# Editing a nanobody against an alphaproteobacterial thioesterase

Target, a 4-hydroxybenzoyl-CoA thioesterase (thioesterase superfamily) from Alphaproteobacteria: MPRHLHPIRVYYEDTDAGGIVYHSCYLNFAERARTEMVRDLGISQQSLLQEGTAFAVRRAVVDFLRPARLDDLLTVETELCSVGGASLDLAQTIRRNDDGTELVRIEVRLGYITLSGRPTRLPAAMRDLFGTWISERQ

Starting nanobody (VHH): QVQLQESGGGLVQPGGSLRLSCAASGSGVGLLLVGWYRQPPGKQREWVATITSSGRTYYADSVKGRFAISRDNAKNTVYLQMNDLKPEDTAVYYCNALKGPSESWGQGTQVTVSS

The two are predicted to dock like this:
Amino acid sequence: MPRHLHPIRVYYEDTDAGGIVYHSCYLNFAERARTEMVRDLGISQQSLLQEGTAFAVRRAVVDFLRPARLDDLLTVETELCSVGGASLDLAQTIRRNDDGTELVRIEVRLGYITLSGRPTRLPAAMRDLFGTWISERQ
Amino acid sequence: QVQLQESGGGLVQPGGSLRLSCAASGSGVGLLLVGWYRQPPGKQREWVATITSSGRTYYADSVKGRFAISRDNAKNTVYLQMNDLKPEDTAVYYCNALKGPSESWGQGTQVTVSS
Repeated sequence: MPRHLHPIRVYYEDTDAGGIVYHSCYLNFAERARTEMVRDLGISQQSLLQEGTAFAVRRAVVDFLRPARLDDLLTVETELCSVGGASLDLAQTIRRNDDGTELVRIEVRLGYITLSGRPTRLPAAMRDLFGTWISERQ
Repeated sequence: QVQLQESGGGLVQPGGSLRLSCAASGSGVGLLLVGWYRQPPGKQREWVATITSSGRTYYADSVKGRFAISRDNAKNTVYLQMNDLKPEDTAVYYCNALKGPSESWGQGTQVTVSS
């Protein structure tokens, strides 16, 4: 599976009084990476939203292994693990660039929903596009 | 609701070329994804190629290097250029488009590759 790479610089706004990245900020970094992955595939989330659908996080499991600090340069690695009828399963890893240390591990399930929050099936063209992304790793 | 009309199918000899067209009409032209699918005789429908609204293209392994998908947004039309055609490319070719949660399918155009 090809991994999507997204760079993050840690800024003051990301840190707490202890000088480390506040745990919820890692979810924001992960979301930015997923957004850029979808953009790179050629899917406009703004167009989906205007037409009444969106991806929403249904489940996230996060392991906080080691902290990031102010001015660290990080990479969010995103892998698409599987495509369901109305969902995507992703694995995201946040690493510090200077030593390659794994800082945070995230398992994410995205649901494809209408804006009322109801699950809706991924259209065939979207599932096939995502399936191509998975198969290119093989 | 988007309506799709395929055209350009026909009978062609092995090694020949055809260009399929998929013209879109109806409400809204901001199609997110447009794809070509095909159903060979006696087999299930299979994916062939996809073009995104940003113009990125994706192909099934069986057609890479021989087929090219493109779009003309001014005409709301997506094309499938099929080169070096082989008998196994014989199928009914369908256009598929996504608009919001909705998918639309064309009625299909027959491509027959035969000597």

The site lay mainly along two target stretches, D40 to T53 and P123 to T132. Nanobody CDR1 touched both, CDR2 and CDR3 flanked it, and framework residues Y37 and W47 met the second stretch. Numbering is sequential along each chain and follows no antibody scheme. All structures were modeled, and every binding effect is a prediction rather than a measurement.

## 1. L33I

In CDR1, L33 rested against target A125, M126 and L129. The L33I form was predicted to outperform the starting design and was kept. I33 contacted target I43 instead, so its branched shape may have fitted this nonpolar surface better.

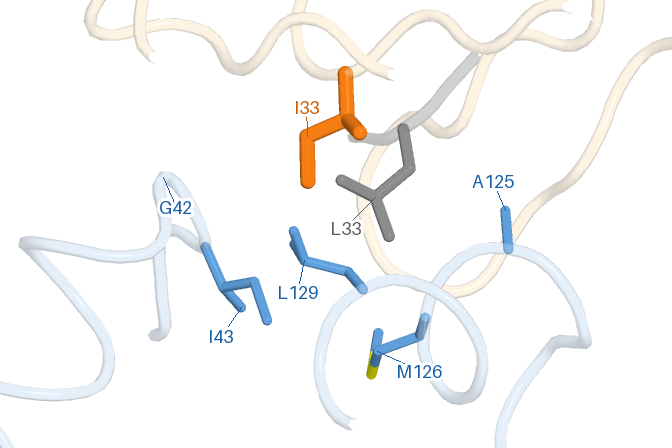
L33I near target I43, A125, M126 and L129, with the old side chain gray, the new one orange and target residues blue. Each close-up shows one of several predicted models, with close polar atoms joined by dashes; a bond that most other predictions lack is treated as absent in the text.

## 2. I33R

Binder I33 touched target I43. Following I33R, predicted binding was greatly reduced. No reliable complex emerged, probably because a long, charged side chain suited the hydrophobic surroundings poorly.

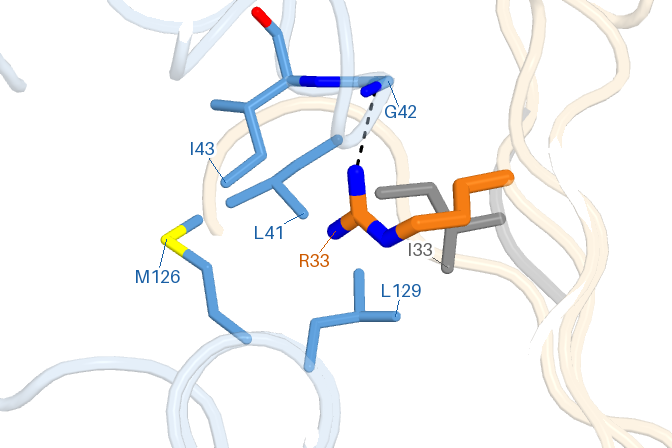
I33R near target I43, M126 and L129.

## 3. T52D

In CDR2, T52 lay against target L41, G42 and L129. The computed effect of T52D was strongly unfavorable. The binder's placement became uncertain, plausibly reflecting the cost of burying a carboxylate beside leucines.

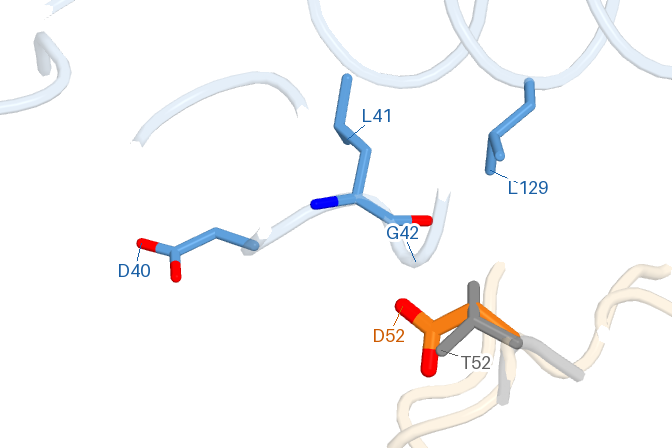
T52D near target L41, G42 and L129.

## 4. N96D+L98N

In CDR3, N96 grazed target A125, while L98 contacted target P123 and M126. With N96D+L98N, modeled binding deteriorated sharply, and no dependable pose was found. Either the added charge or the lost hydrophobic contact could have been responsible.

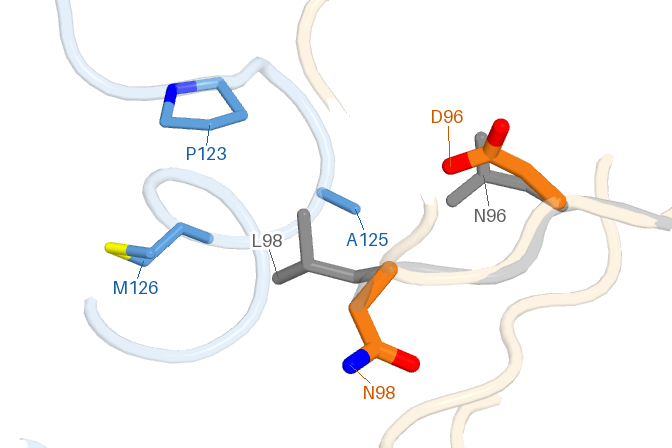
N96D+L98N laid onto the earlier design's pose, near target P123, A125 and M126.

## 5. T52H

Binder T52 still adjoined target L41, G42 and L129. The T52H form was predicted to perform far worse than the best design so far and had no well-defined pose. Together with T52D, this suggested a tight space that tolerated neither charge nor a ring.

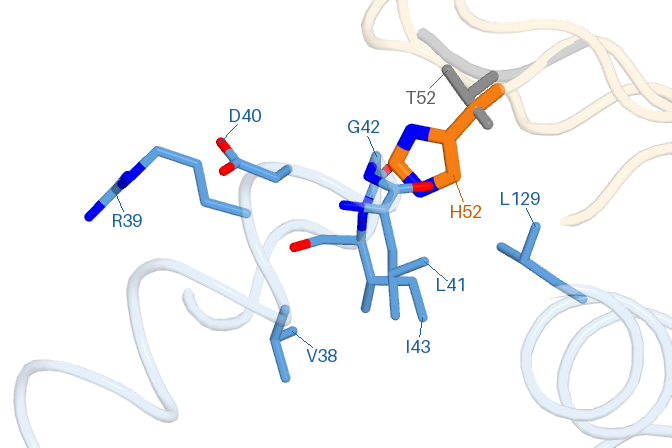
T52H laid onto the earlier design's pose, near target L41, G42 and L129.

## 6. T50A

In CDR2, T50 made no consistent target contact. Following T50A, predicted binding was enhanced, and the edit was carried forward. A50 made no steady contact either, but binder L32 gained contacts with target I43, S44 and L48. The benefit may have been indirect, as local contacts did not explain it.

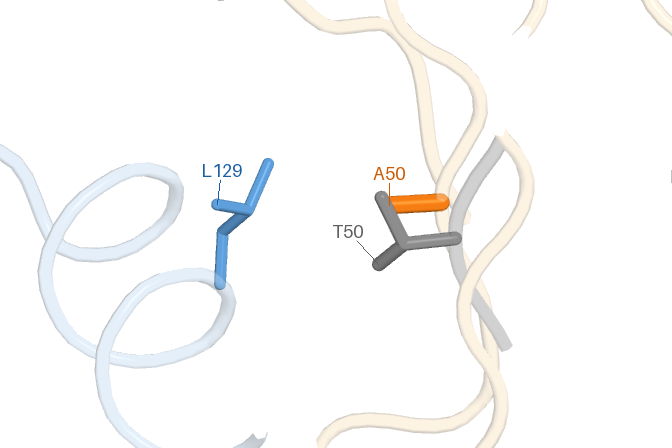
T50A near target L129.

## 7. L98F

Binder L98 lay against target P123, A125 and M126. The computed effect of L98F was strongly unfavorable. F98 kept P123 and reached target L48 but lost the other two, while binder I33 lost target L129. The rigid ring probably disturbed the surrounding fit, despite a few new contacts elsewhere.

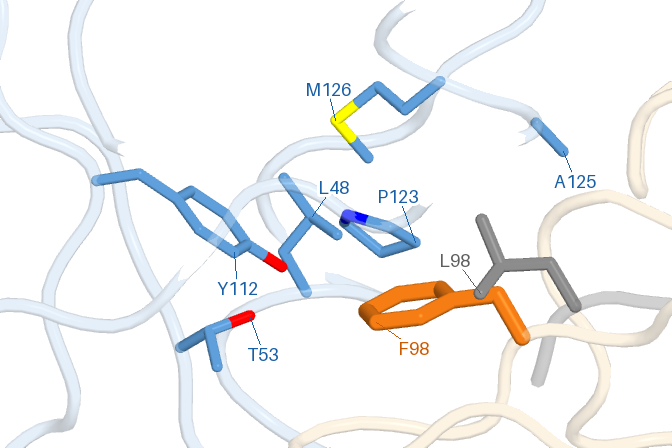
L98F near target L48, P123, A125 and M126.

## 8. I33E

Binder I33 by then contacted target A125, M126 and L129. With I33E, modeled binding fell steeply, and the pose was unreliable. As arginine had also fared badly, this patch appeared to disfavor charge of either sign.

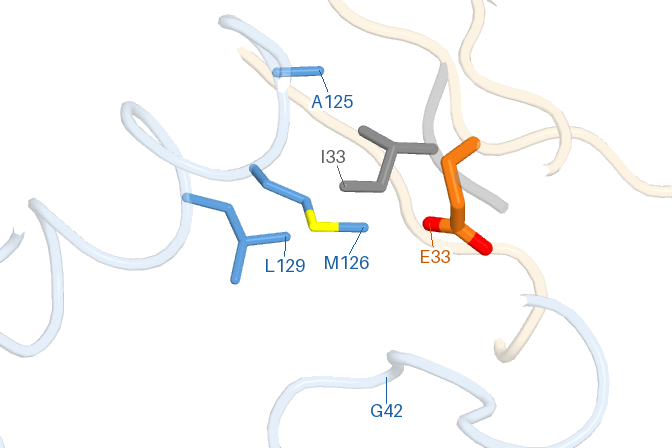
I33E laid onto the earlier design's pose, near target A125, M126 and L129.

## 9. S53A+Y58I

In CDR2, S53 brushed target G42, while Y58 hydrogen-bonded to the target's L41 backbone and touched its L129. The S53A+Y58I form was predicted to bind far less well and could not be placed reliably. Losing the tyrosine's hydroxyl and ring seemed the likelier cause, although neither edit was tested alone.

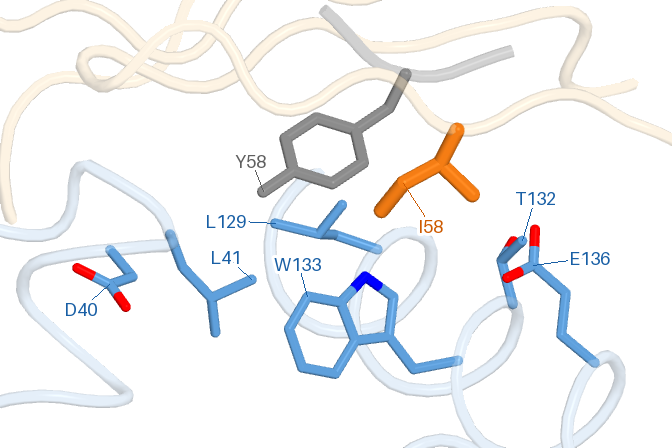
Y58I near target L41, L129, T132 and W133.

## 10. S54L

In CDR2, S54 made only marginal contact with target G42. Following S54L, predicted binding was essentially unaltered, and the edit was not kept. L54 lay against target G42, I43 and S44 and formed a backbone-to-backbone hydrogen bond with G42. Losses elsewhere, including that between binder L32 and target S44, may have offset these gains.

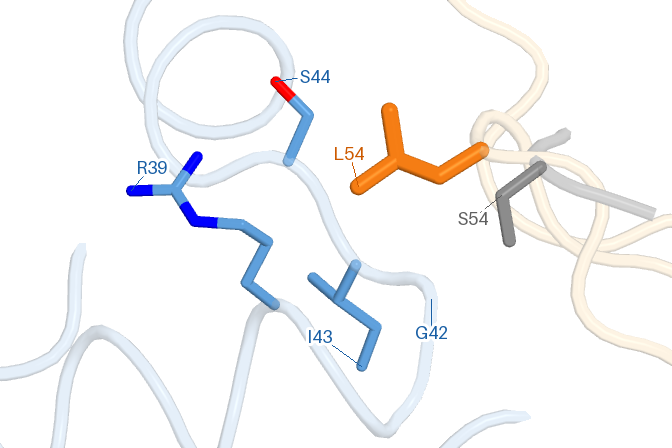
S54L near target G42, I43 and S44.

## 11. L32I

In CDR1, L32 touched target I43, S44 and L48. The computed effect of L32I was neutral, so leucine stayed. I32 retained L48 and exchanged the other two for target S47, apparently an even trade.

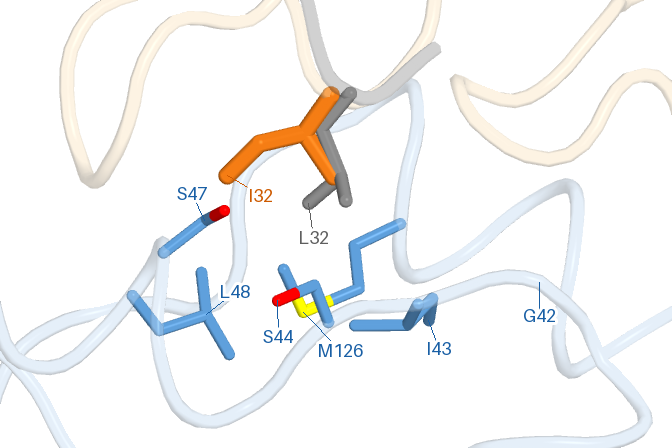
L32I near target I43, S44, S47 and L48.

## 12. I33W+R56H

Binder I33 contacted target A125, M126 and L129, while R56 in CDR2 hydrogen-bonded to the target's D40 backbone. With I33W+R56H, modeled binding deteriorated severely, leaving no trustworthy pose. Tryptophan may have overfilled the space, but histidine's part could not be separated.

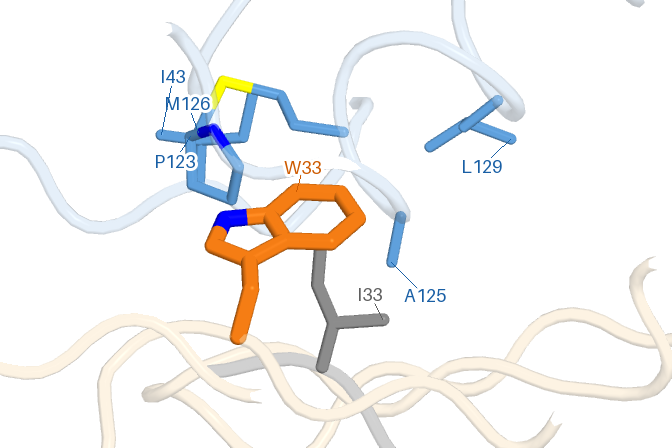
I33W near target I43, A125, M126 and L129.

## 13. S53Q+S54L

Binder S53 and S54 both skimmed target G42. The S53Q+S54L form was predicted to outperform the best design so far and replaced it. Q53 hydrogen-bonded to target S47, and L54 repeated its contacts from step 10. Because S54L alone had been neutral, the longer polar reach of glutamine probably made the difference, though it may have needed L54 alongside it.

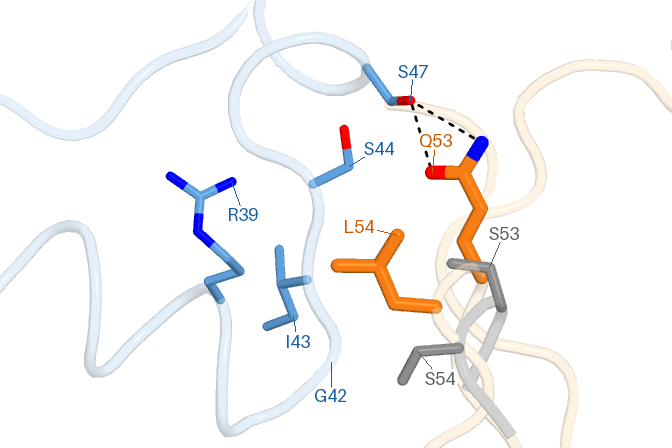
S53Q+S54L near target G42, I43, S44 and S47.

## 14. R56K

Binder R56 hydrogen-bonded to the target's D40 backbone and touched its L41. Following R56K, predicted binding was about the same, and arginine was retained. K56 kept only the L41 contact, suggesting that the hydrogen bond contributed little.

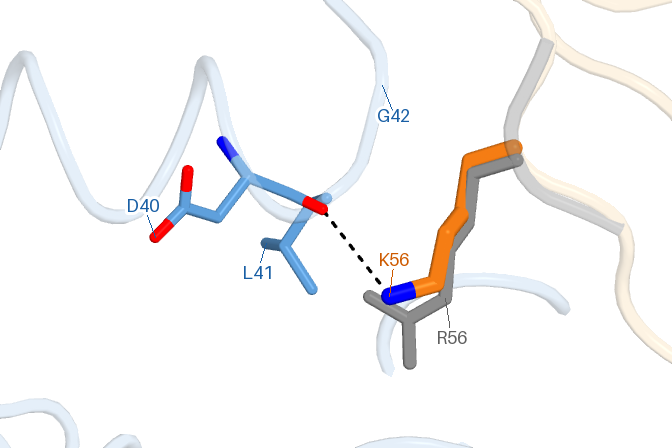
R56K near target D40, L41 and G42.

## 15. A50F

Binder A50 had no persistent target contact. The computed effect of A50F was favorable, and the edit was adopted. F50 reached target A125, D128 and L129, although binder I33 lost target M126. The ring probably filled a gap against the helix that neither threonine nor alanine had spanned.

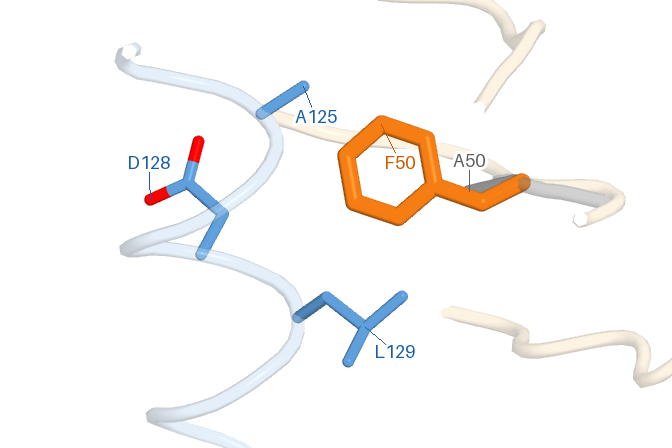
A50F near target A125, D128 and L129.

## 16. Y58M+L98R

Binder Y58 hydrogen-bonded to target W133 and the L41 backbone and touched target L129 and T132. Binder L98 contacted target P123 and M126. With Y58M+L98R, modeled binding dropped markedly, and no convincing complex formed. Removing the tyrosine's hydrogen bonds, placing a charge on a nonpolar patch, or both could explain this.

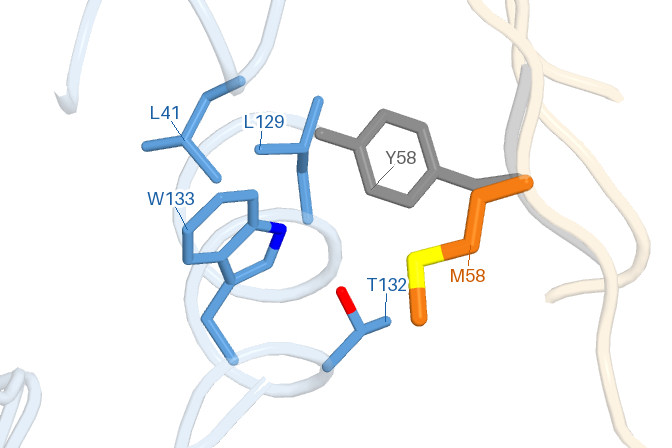
Y58M laid onto the earlier design's pose, near target L41, L129, T132 and W133.

## 17. L32N+L98M

Binder L32 touched target I43 and L48, and binder L98 still met target P123 and M126. The L32N+L98M form was predicted to bind better than the best design so far and was kept. N32 hydrogen-bonded to target S47 and retained L48, while M98 preserved both of leucine's contacts. The binder's G100 backbone gained a hydrogen bond to target Y112, though binder E103 lost some contacts. The new polar bonds and methionine's flexibility may each have helped, but neither edit was isolated.

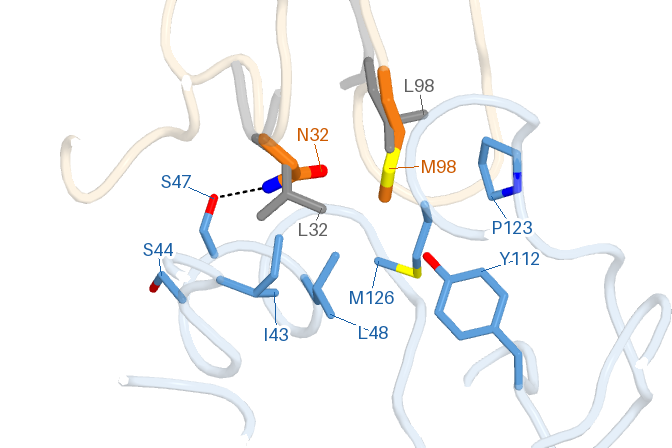
L32N+L98M near target S47, L48, Y112, P123 and M126.

## What the predictions favored

The best design overall came from step 17 and carried L32N+L33I+T50F+S53Q+S54L+L98M. It had a confidently modeled interface and was predicted to bind far better than the starting nanobody.

Final sequence: QVQLQESGGGLVQPGGSLRLSCAASGSGVGLNIVGWYRQPPGKQREWVAFITQLGRTYYADSVKGRFAISRDNAKNTVYLQMNDLKPEDTAVYYCNAMKGPSESWGQGTQVTVSS

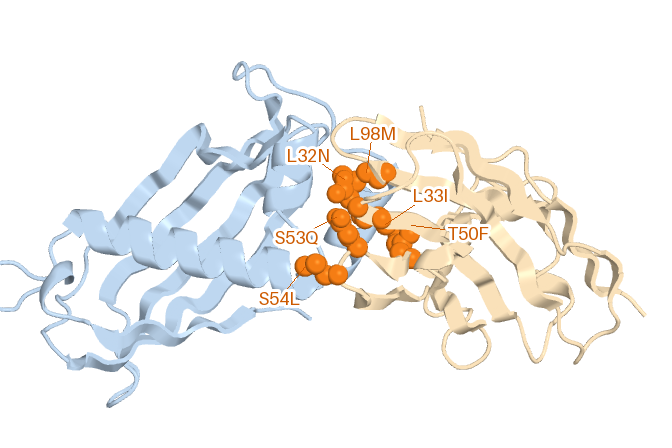
The final complex, with the target pale blue, the binder pale orange and side chains that differ from the start as orange spheres.

The predictions favored a nonpolar core against target I43, P123, A125, M126 and L129. On the binder, this meant isoleucine at 33, phenylalanine at 50, and leucine or methionine at 98. At the edge, they favored amides at binder 32 and 53 that reached target S47, although both arrived in paired edits. Along target D40 to S44, they supported a compact threonine at binder 52 and tyrosine at 58, and tolerated leucine at 54 and either arginine or lysine at 56. Binder Y37 and W47 against target D128, and the salt bridge from binder K99 to target E51, were present in both the starting and final designs but went untested.

The clearest predicted liabilities were charge at binder 33, aspartate or histidine at 52, and phenylalanine at 98. Tryptophan at 33, polar or charged residues at 98, and replacing Y58 also appeared best avoided, on the weaker evidence of paired edits.